# Reshaping a minibinder's interface with SdhE

The starting design was a 94-residue minibinder that laid a face of β-strands and their adjoining loops across a largely helical patch of its target, the FAD assembly factor SdhE from Alphaproteobacteria. All structures and binding outcomes here were predicted by computation, and none was measured.

Target sequence: MEEIMPPERRRLLYRAQHRGFKEADLVIGTFAKQQLAAMTEAELEEFQRLLEVPDQELYAWIIGRETVPTNYEGPVMRQLQAFDLAAILTGDVSRA

Starting binder sequence: DKKILKILKKMAKKEGYENVDYVFKKEIEKDYIRYSLYKKDKKNENSYKFKIDIFVDLYDGEYYAEQQYFEYDKNGKFLYQYYKDSYIDKKLLN

Predicted structure:
Amino acid sequence: MEEIMPPERRRLLYRAQHRGFKEADLVIGTFAKQQLAAMTEAELEEFQRLLEVPDQELYAWIIGRETVPTNYEGPVMRQLQAFDLAAILTGDVSRA
Amino acid sequence: DKKILKILKKMAKKEGYENVDYVFKKEIEKDYIRYSLYKKDKKNENSYKFKIDIFVDLYDGEYYAEQQYFEYDKNGKFLYQYYKDSYIDKKLLN
């Protein structure tokens, strides 16, 4: 049922899924798979900026180990922080 | 595949990674084909020295490159990560 995203969104999805380490791949990639097609243009611009951040820093912000810099605060960053990867992994693991 | 590998090696060479021991991998997904050229850090298997991907979008046939480079200090501590992205001119593939 899902419509094919525009090319620019598909490129962001590929980029979001292939980060510099496994934990970042899972959190950012899974978030993008679920949310990217529905983002507004403003949210997309924010997400693009976040994907330019080194993975170690972005991941630390997502899990709350470091404070999000003011210039990276926004609705997408908050959605990433609220994204519960543990619940997703628990669902997948509980089926195995 | 061989033509893609040559392009990947050329990109790595531009960044100073010539004649290195690397891994080349091809993955076929639902929406894209991913070609990867990468080298892991010798002391930290979860860390890359570099990773270069070429994605072939299966909906429009476009080629996109994503390059990632990593720097570490003498003790193996992460210092920074650096990105480059670009479209690949289809003429280079023919």
């Amino acid at each position: 049922m899902e419509e094919i995203m525009p090319p620019e969104r598909r490129r962001l999805l590929y980029r979001a899924q292939h980060r510099g380490f496994k934990e970042a791949d899972l959190v950012i990639g899974t978030f993008a798979k679920q949310q990217l097609a529905a983002m507004t243009e403003a949210e997309l611009e924010e997400f693009q900026r976040l994907l330019e951040v080194p993975d170690q820093e972005l991941y630390a912000w997502i899990i709350g180990r470091e404070t999000v810099p003011t210039n990276y605060e926004g609705p997408v960053m908050r959605q990433l922080q609220a994204f519960d990867l543990a619940a997703i992994l628990t669902g997948d693991v509980s089926r195995a | 595949d061989k033509k893609i590998l040559k392009i990947l090696k050329k990109m790595a060479k531009k960044e100073g990674y010539e004649n290195v021991d690397y891994v080349f991998k091809k993955e076929i997904e639902k929406d894209y084909i991913r070609y990867s050229l990468y080298k892991k850090d010798k002391k930290n298997e979860n860390s890359y020295k570099f990773k270069i991907d070429i994605f072939v979008d299966l909906y429009d046939g476009e080629y996109y490159a994503e390059q990632q480079y990593f720097e570490y200090d003498k003790n193996g501590k992460f210092l920074y990560q650096y990105y480059k992205d670009s479209y690949i001119d289809k003429k280079l593939l023919n």

At one end, binder Asp57 and Asp60 paired with target Arg10. In the middle, binder Tyr32 and Phe55 met target Tyr14 and His18, while binder Glu66 formed a salt bridge with target Arg15. Farther along, binder Tyr48 and Phe70 covered target Gly20, and binder Phe78, Gln81 and Tyr83 reached the target stretch from Glu52 to Gln56. Each candidate carried one swap made on the working design, meaning the best design up to that point.

## Candidate 1: p.Gln68Ile

The model suggested that p.Gln68Ile left affinity for SdhE about where it was. On strand 4, the glutamine had hydrogen-bonded to the backbone of target His18, whereas isoleucine rested against target Arg19. The new packing may have offset the lost bond. The starting design stayed in place.

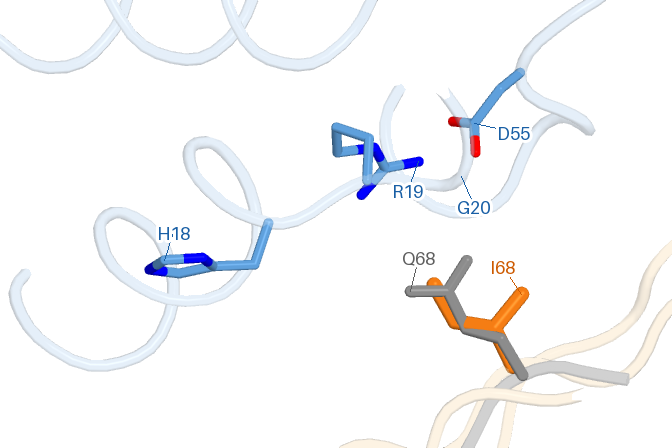
The p.Gln68Ile swap, with the old side chain in gray, the new one in orange, and target His18, Arg19, Gly20 and Asp55 in blue. The close-ups each come from a single predicted structure, whose polar contacts are dashed; the text follows the consensus of the predictions, so the two can differ.

## Candidate 2: p.Glu66Tyr

Edited by p.Glu66Tyr, the binder was predicted to bind more strongly. This strand 4 position gave up its salt bridge to target Arg15, but tyrosine still lay against that arginine and added a hydrogen bond to target Arg19. Binder Asp57 and Asp60 also gained salt bridges to target Arg11, although binder Arg34 lost its hydrogen bond to target His18. Aromatic rings make good partners for arginine, and that fit, together with the new charge pairing, probably outweighed the losses. This became the working design.

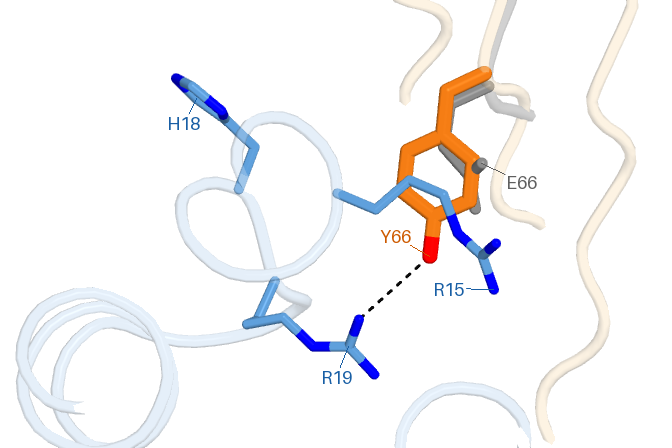
The p.Glu66Tyr swap beside target Arg15, His18 and Arg19.

## Candidate 3: p.Ser47Tyr

Carrying p.Ser47Tyr, the binder formed a modelled interaction that roughly matched that of the working design. The loop serine had made no lasting contact. Tyrosine reached target Phe21, and neighbouring binder Asn46 hydrogen-bonded to target Glu23 and the backbone of target Lys22. The contacts did not explain why these additions brought no gain, and the swap was not taken up.

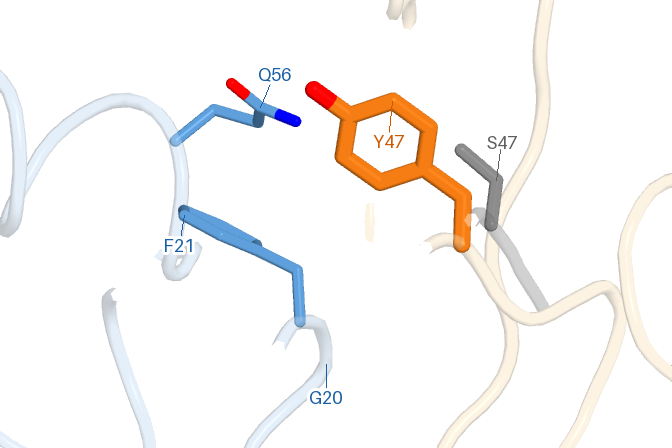
The p.Ser47Tyr swap with target Gly20, Phe21 and Gln56.

## Candidate 4: p.Gln68Tyr

The p.Gln68Tyr variant was expected to bind less avidly than the working design. Like isoleucine, tyrosine traded the bond to the target His18 backbone for contact with target Arg19. Here, however, binder Asp57 and Asp60 also lost their salt bridges to target Arg11. A bulky ring next to binder Tyr66 may have shifted how the sheet sat. Gln68 was retained.

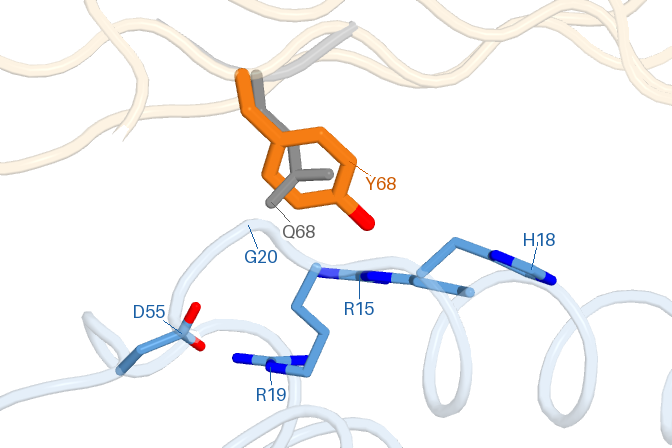
The p.Gln68Tyr swap among target Arg15, His18, Arg19, Gly20 and Asp55.

## Candidate 5: p.Tyr32Glu

Set against the working design, p.Tyr32Glu ranked lower for predicted binding. From strand 2, the tyrosine had leaned on target Tyr14 and His18 and hydrogen-bonded to the histidine. Glutamate kept only the Tyr14 contact. Despite the target's many arginines, this spot seemed to favor a ring over a negative charge, and Tyr32 stayed.

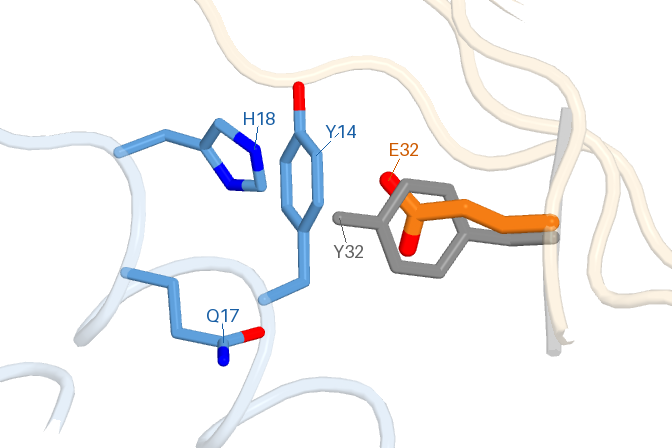
The p.Tyr32Glu swap near target Tyr14, Gln17 and His18.

## Candidate 6: p.Asp57Ser

The model indicated that p.Asp57Ser left affinity lower than before. The strand 3 aspartate had formed salt bridges with target Arg10 and Arg11 and hydrogen-bonded to target Tyr14. Serine, shorter and uncharged, only grazed Arg10 and Tyr14. Binder Asp60 also let go of target Arg11, and a new pairing of binder Glu62 with target Arg10 apparently could not compensate. The swap was dropped.

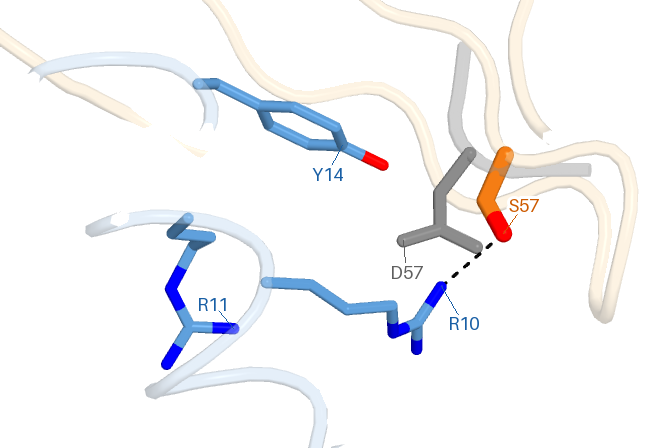
The p.Asp57Ser swap with target Arg10, Arg11 and Tyr14.

## Candidate 7: p.Asp1Met

With p.Asp1Met, the binder was predicted to hold the target more strongly. Neither residue at the binder's N-terminus made a sustained contact with SdhE, and no contacts changed elsewhere, so the interface offered no explanation. Met1 joined Tyr66 in the working design.

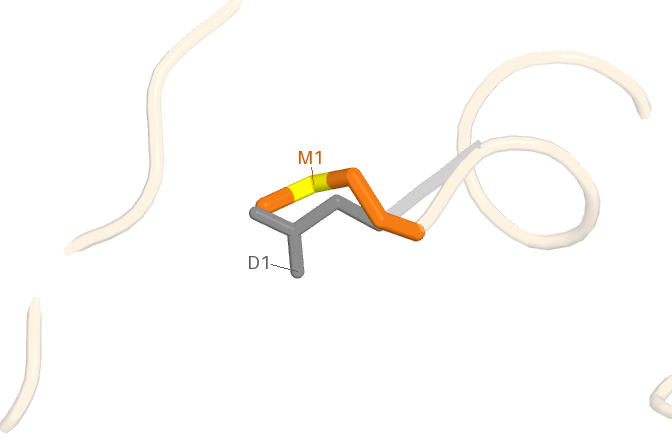
The p.Asp1Met swap, with no target residue close enough to be drawn.

## Candidate 8: p.Asp31Pro

Carrying p.Asp31Pro, the binder formed a far weaker computed interaction than the working design did. The loop aspartate had only brushed target Tyr14, and proline had no regular partner. The larger changes lay nearby, where binder Tyr32 lost its hydrogen bond to target His18, binder Phe55 came off that histidine, and binder Lys51 released the target Arg19 backbone.

Proline restricts the backbone and lacks an amide hydrogen, so it may have distorted the entry into strand 2. New contacts, including a bond from binder Glu29 to target His18, did not rescue the candidate, and Asp31 was kept.

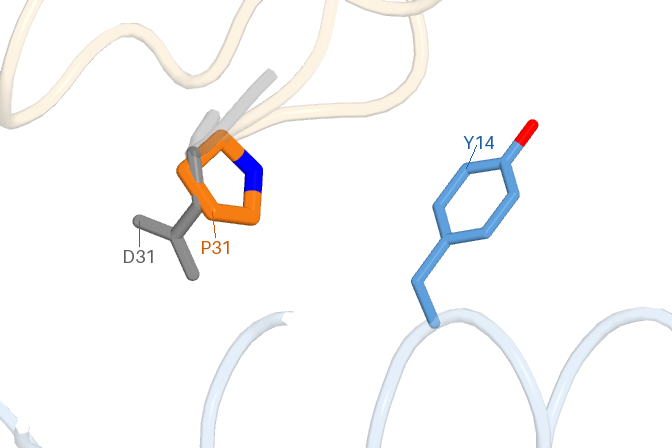
The p.Asp31Pro swap and target Tyr14.

## Candidate 9: p.Gln68Phe

The p.Gln68Phe variant was predicted to bind less avidly than the working design. Phenylalanine could not reproduce the hydrogen bond to the target His18 backbone and only skimmed target Arg15 and His18. As with tyrosine here, binder Asp57 and Asp60 lost their salt bridges to target Arg11. Ring bulk seemed a likelier cause than the missing bond, since isoleucine had been tolerated, although that was before Tyr66 was present. Gln68 again stayed.

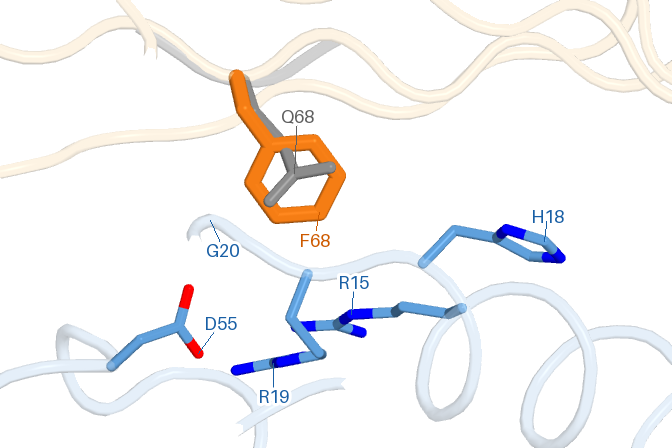
The p.Gln68Phe swap among target Arg15, His18, Arg19, Gly20 and Asp55.

## Candidate 10: p.Phe78Lys

Compared with the working design, p.Phe78Lys ranked lower for computed binding. The loop phenylalanine had covered target Pro54 and Gln56. Lysine kept the Gln56 contact and formed a salt bridge with target Asp55, but left the proline, while binder Phe70 slipped off target Gly20. Charged groups must shed water to pair, so the bridge probably repaid less than the ring had provided. The swap was discarded.

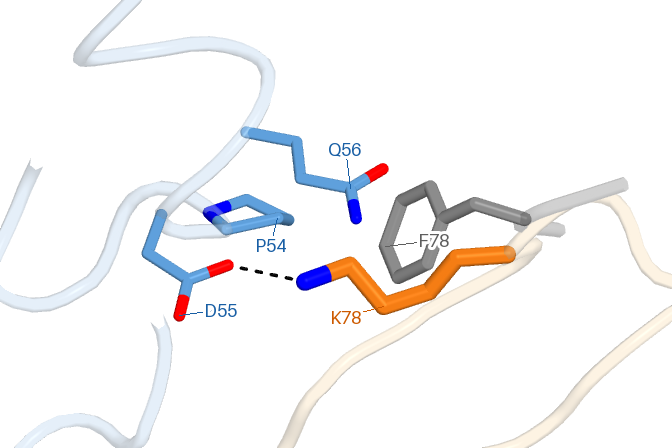
The p.Phe78Lys swap beside target Pro54, Asp55 and Gln56.

## Candidate 11: p.Lys51Arg

According to the model, p.Lys51Arg left affinity essentially unchanged. The strand 3 lysine had hydrogen-bonded to the target Arg19 backbone, whereas arginine found no stable partner. Binder Tyr83 meanwhile gained bonds to target Arg19 and the backbone of target Val53, perhaps balancing the loss. The working design kept Lys51.

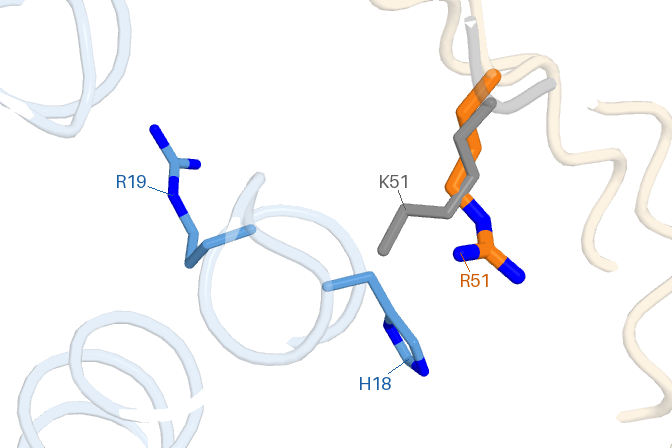
The p.Lys51Arg swap with target His18 and Arg19.

## Candidate 12: p.Phe55Leu

Once edited by p.Phe55Leu, the binder was expected to bind less strongly. From strand 3, phenylalanine had spanned target Tyr14 and His18, but leucine reached only Tyr14. The histidine also lost its hydrogen bond with binder Tyr32 and its contact with binder Arg34. Hydrophobicity alone seemed insufficient without the breadth of the ring, and Phe55 remained.

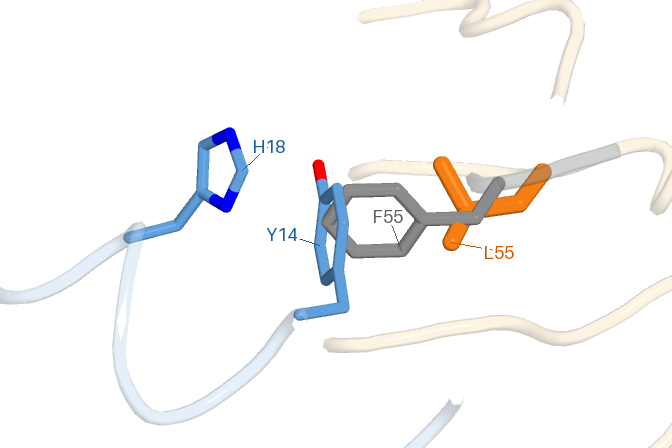
The p.Phe55Leu swap near target Tyr14 and His18.

## Candidate 13: p.Ser47Tyr

Carrying p.Ser47Tyr, now alongside Met1, the binder formed a stronger predicted interaction than the working design did. Where serine had been unengaged, tyrosine again met target Phe21, and binder Asn46 again bonded to target Glu23 and the Lys22 backbone. This time binder Tyr64 also gained a hydrogen bond to target Arg15.

The wider interface plausibly helped, but the same loop contacts had brought no gain in candidate 3, so the benefit may have depended on context or on variation between predictions. Tyr47 was carried forward.

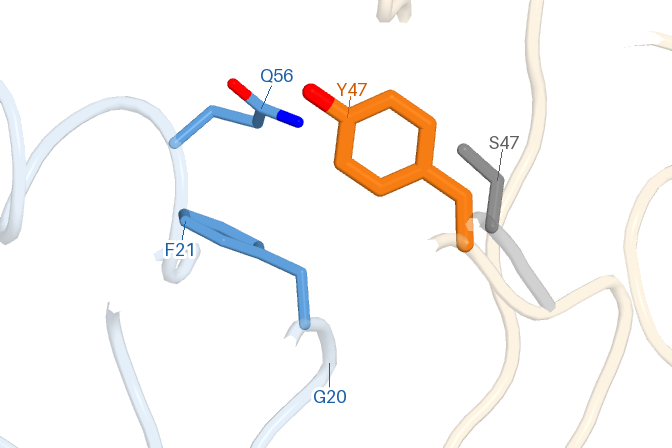
The p.Ser47Tyr swap beside target Gly20, Phe21 and Gln56.

## Candidate 14: p.Asp60Gln

The p.Asp60Gln variant was modelled as binding less avidly than the working design. The loop aspartate had paired with target Arg10 and Arg11, while neutral glutamine settled against target Pro7 instead. Binder Asp57 also lost its hold on target Arg11, suggesting that the aspartates worked together on this basic patch. Asp60 was retained.

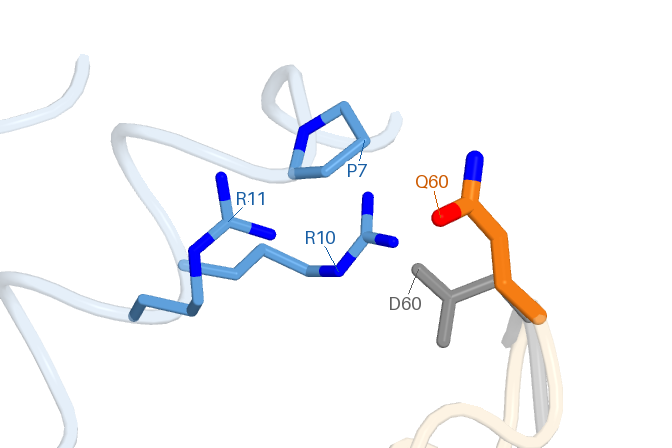
The p.Asp60Gln swap with target Pro7, Arg10 and Arg11.

## Candidate 15: p.Lys30Ala

Benchmarked against the working design, p.Lys30Ala ranked about equally for predicted binding. Neither lysine nor alanine at this loop position engaged the target consistently, so the long charged side chain appeared dispensable. The working design was left as it was.

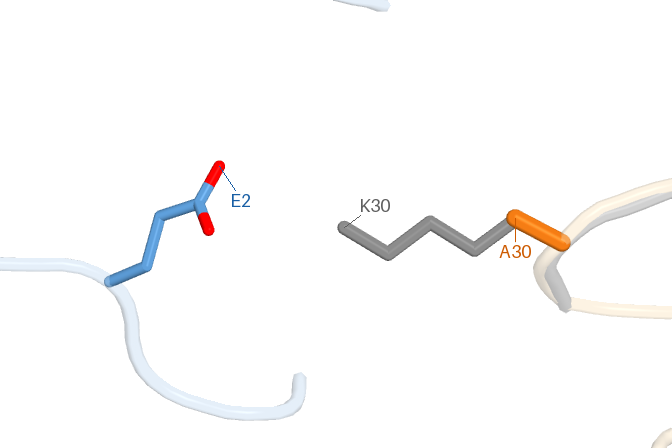
The p.Lys30Ala swap and target Glu2.

## Candidate 16: p.Tyr48Arg

The model put affinity lower after p.Tyr48Arg. The loop tyrosine had lain over target Gly20, where the lack of a side chain lets a ring approach the backbone. Arginine made no lasting contact. Binder Tyr47 also left target Phe21, and binder Asn46 lost its bonds to target Lys22 and Glu23. Tyr48 probably anchored this loop, and gains at binder Gln81 and Tyr83 did not make up for it. The swap was set aside.

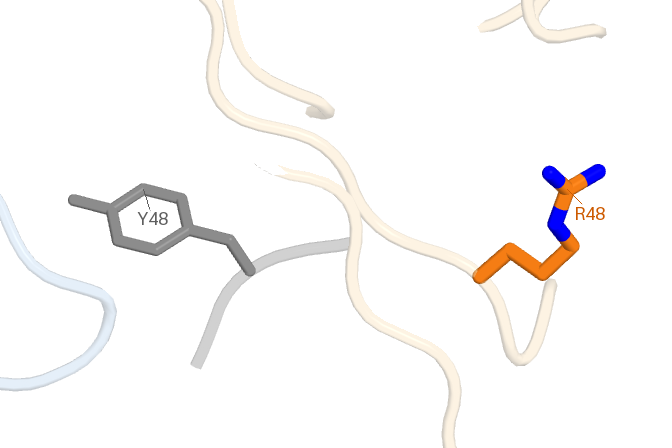
The p.Tyr48Arg swap, with the old binder laid onto the new pose and no target residue near enough to be drawn.

## Candidate 17: p.Tyr64Leu

With p.Tyr64Leu, the binder was predicted to bind less strongly. The strand 4 tyrosine had lain against target Arg11 and Arg15 and hydrogen-bonded to the latter. Leucine touched target Arg11 and Tyr14 but lost Arg15, and binder Asp57 lost its salt bridge to Arg11. A ring bearing a hydroxyl seemed to suit these arginines better than an aliphatic side chain, and Tyr64 stayed.

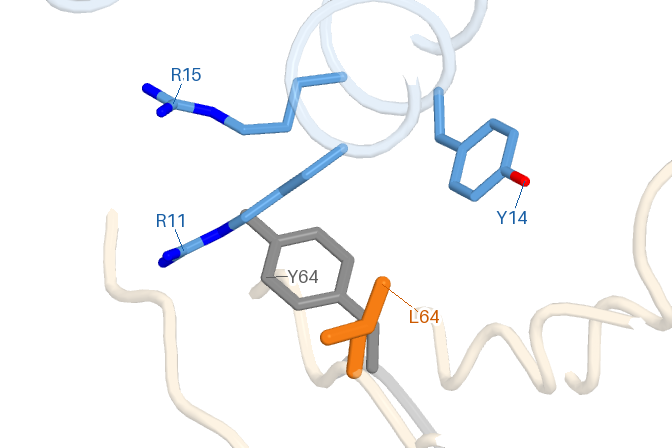
The p.Tyr64Leu swap among target Arg11, Tyr14 and Arg15.

## The final design: p.Asp1Met, p.Ser47Tyr and p.Glu66Tyr

The best design overall was candidate 13, which combined these swaps. It ranked far above the starting design for predicted binding, and its interface was modelled with confidence. Binder Tyr66 still lay against target Arg15 but no longer bonded to target Arg19, and binder Asp85 supplied a salt bridge to Arg15.

Final binder sequence: MKKILKILKKMAKKEGYENVDYVFKKEIEKDYIRYSLYKKDKKNENYYKFKIDIFVDLYDGEYYAYQQYFEYDKNGKFLYQYYKDSYIDKKLLN

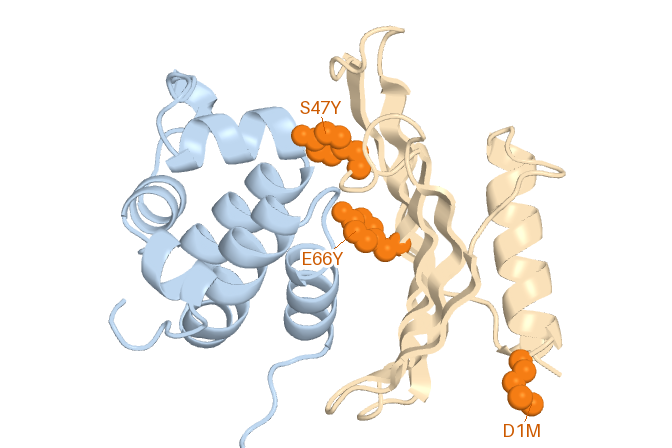
The whole final complex, with the target in pale blue, the binder in pale orange and the side chains that differ from the start as orange spheres.

## What SdhE wants from a binder

The predictions favored acidic side chains at binder positions 57 and 60, facing target Arg10 and Arg11, and aromatic ones across much of the remaining interface. Binder Tyr32 and Phe55 suited target Tyr14 and His18, binder Tyr64 and Tyr66 suited target Arg15, and binder Phe78 suited target Pro54 and Gln56. Over the target loop at Gly20 and Phe21, they favored binder Tyr48 and, less consistently, Tyr47. Binder Met1 was also preferred, for no visible structural reason.

The binder tolerated alanine at 30, arginine at 51 and, in the starting design, isoleucine at 68. The predictions argued against neutralizing the acids at 57 and 60, replacing interface rings with leucine or charged residues, putting a ring at 68 beside Tyr66 and, most strongly, placing proline at 31.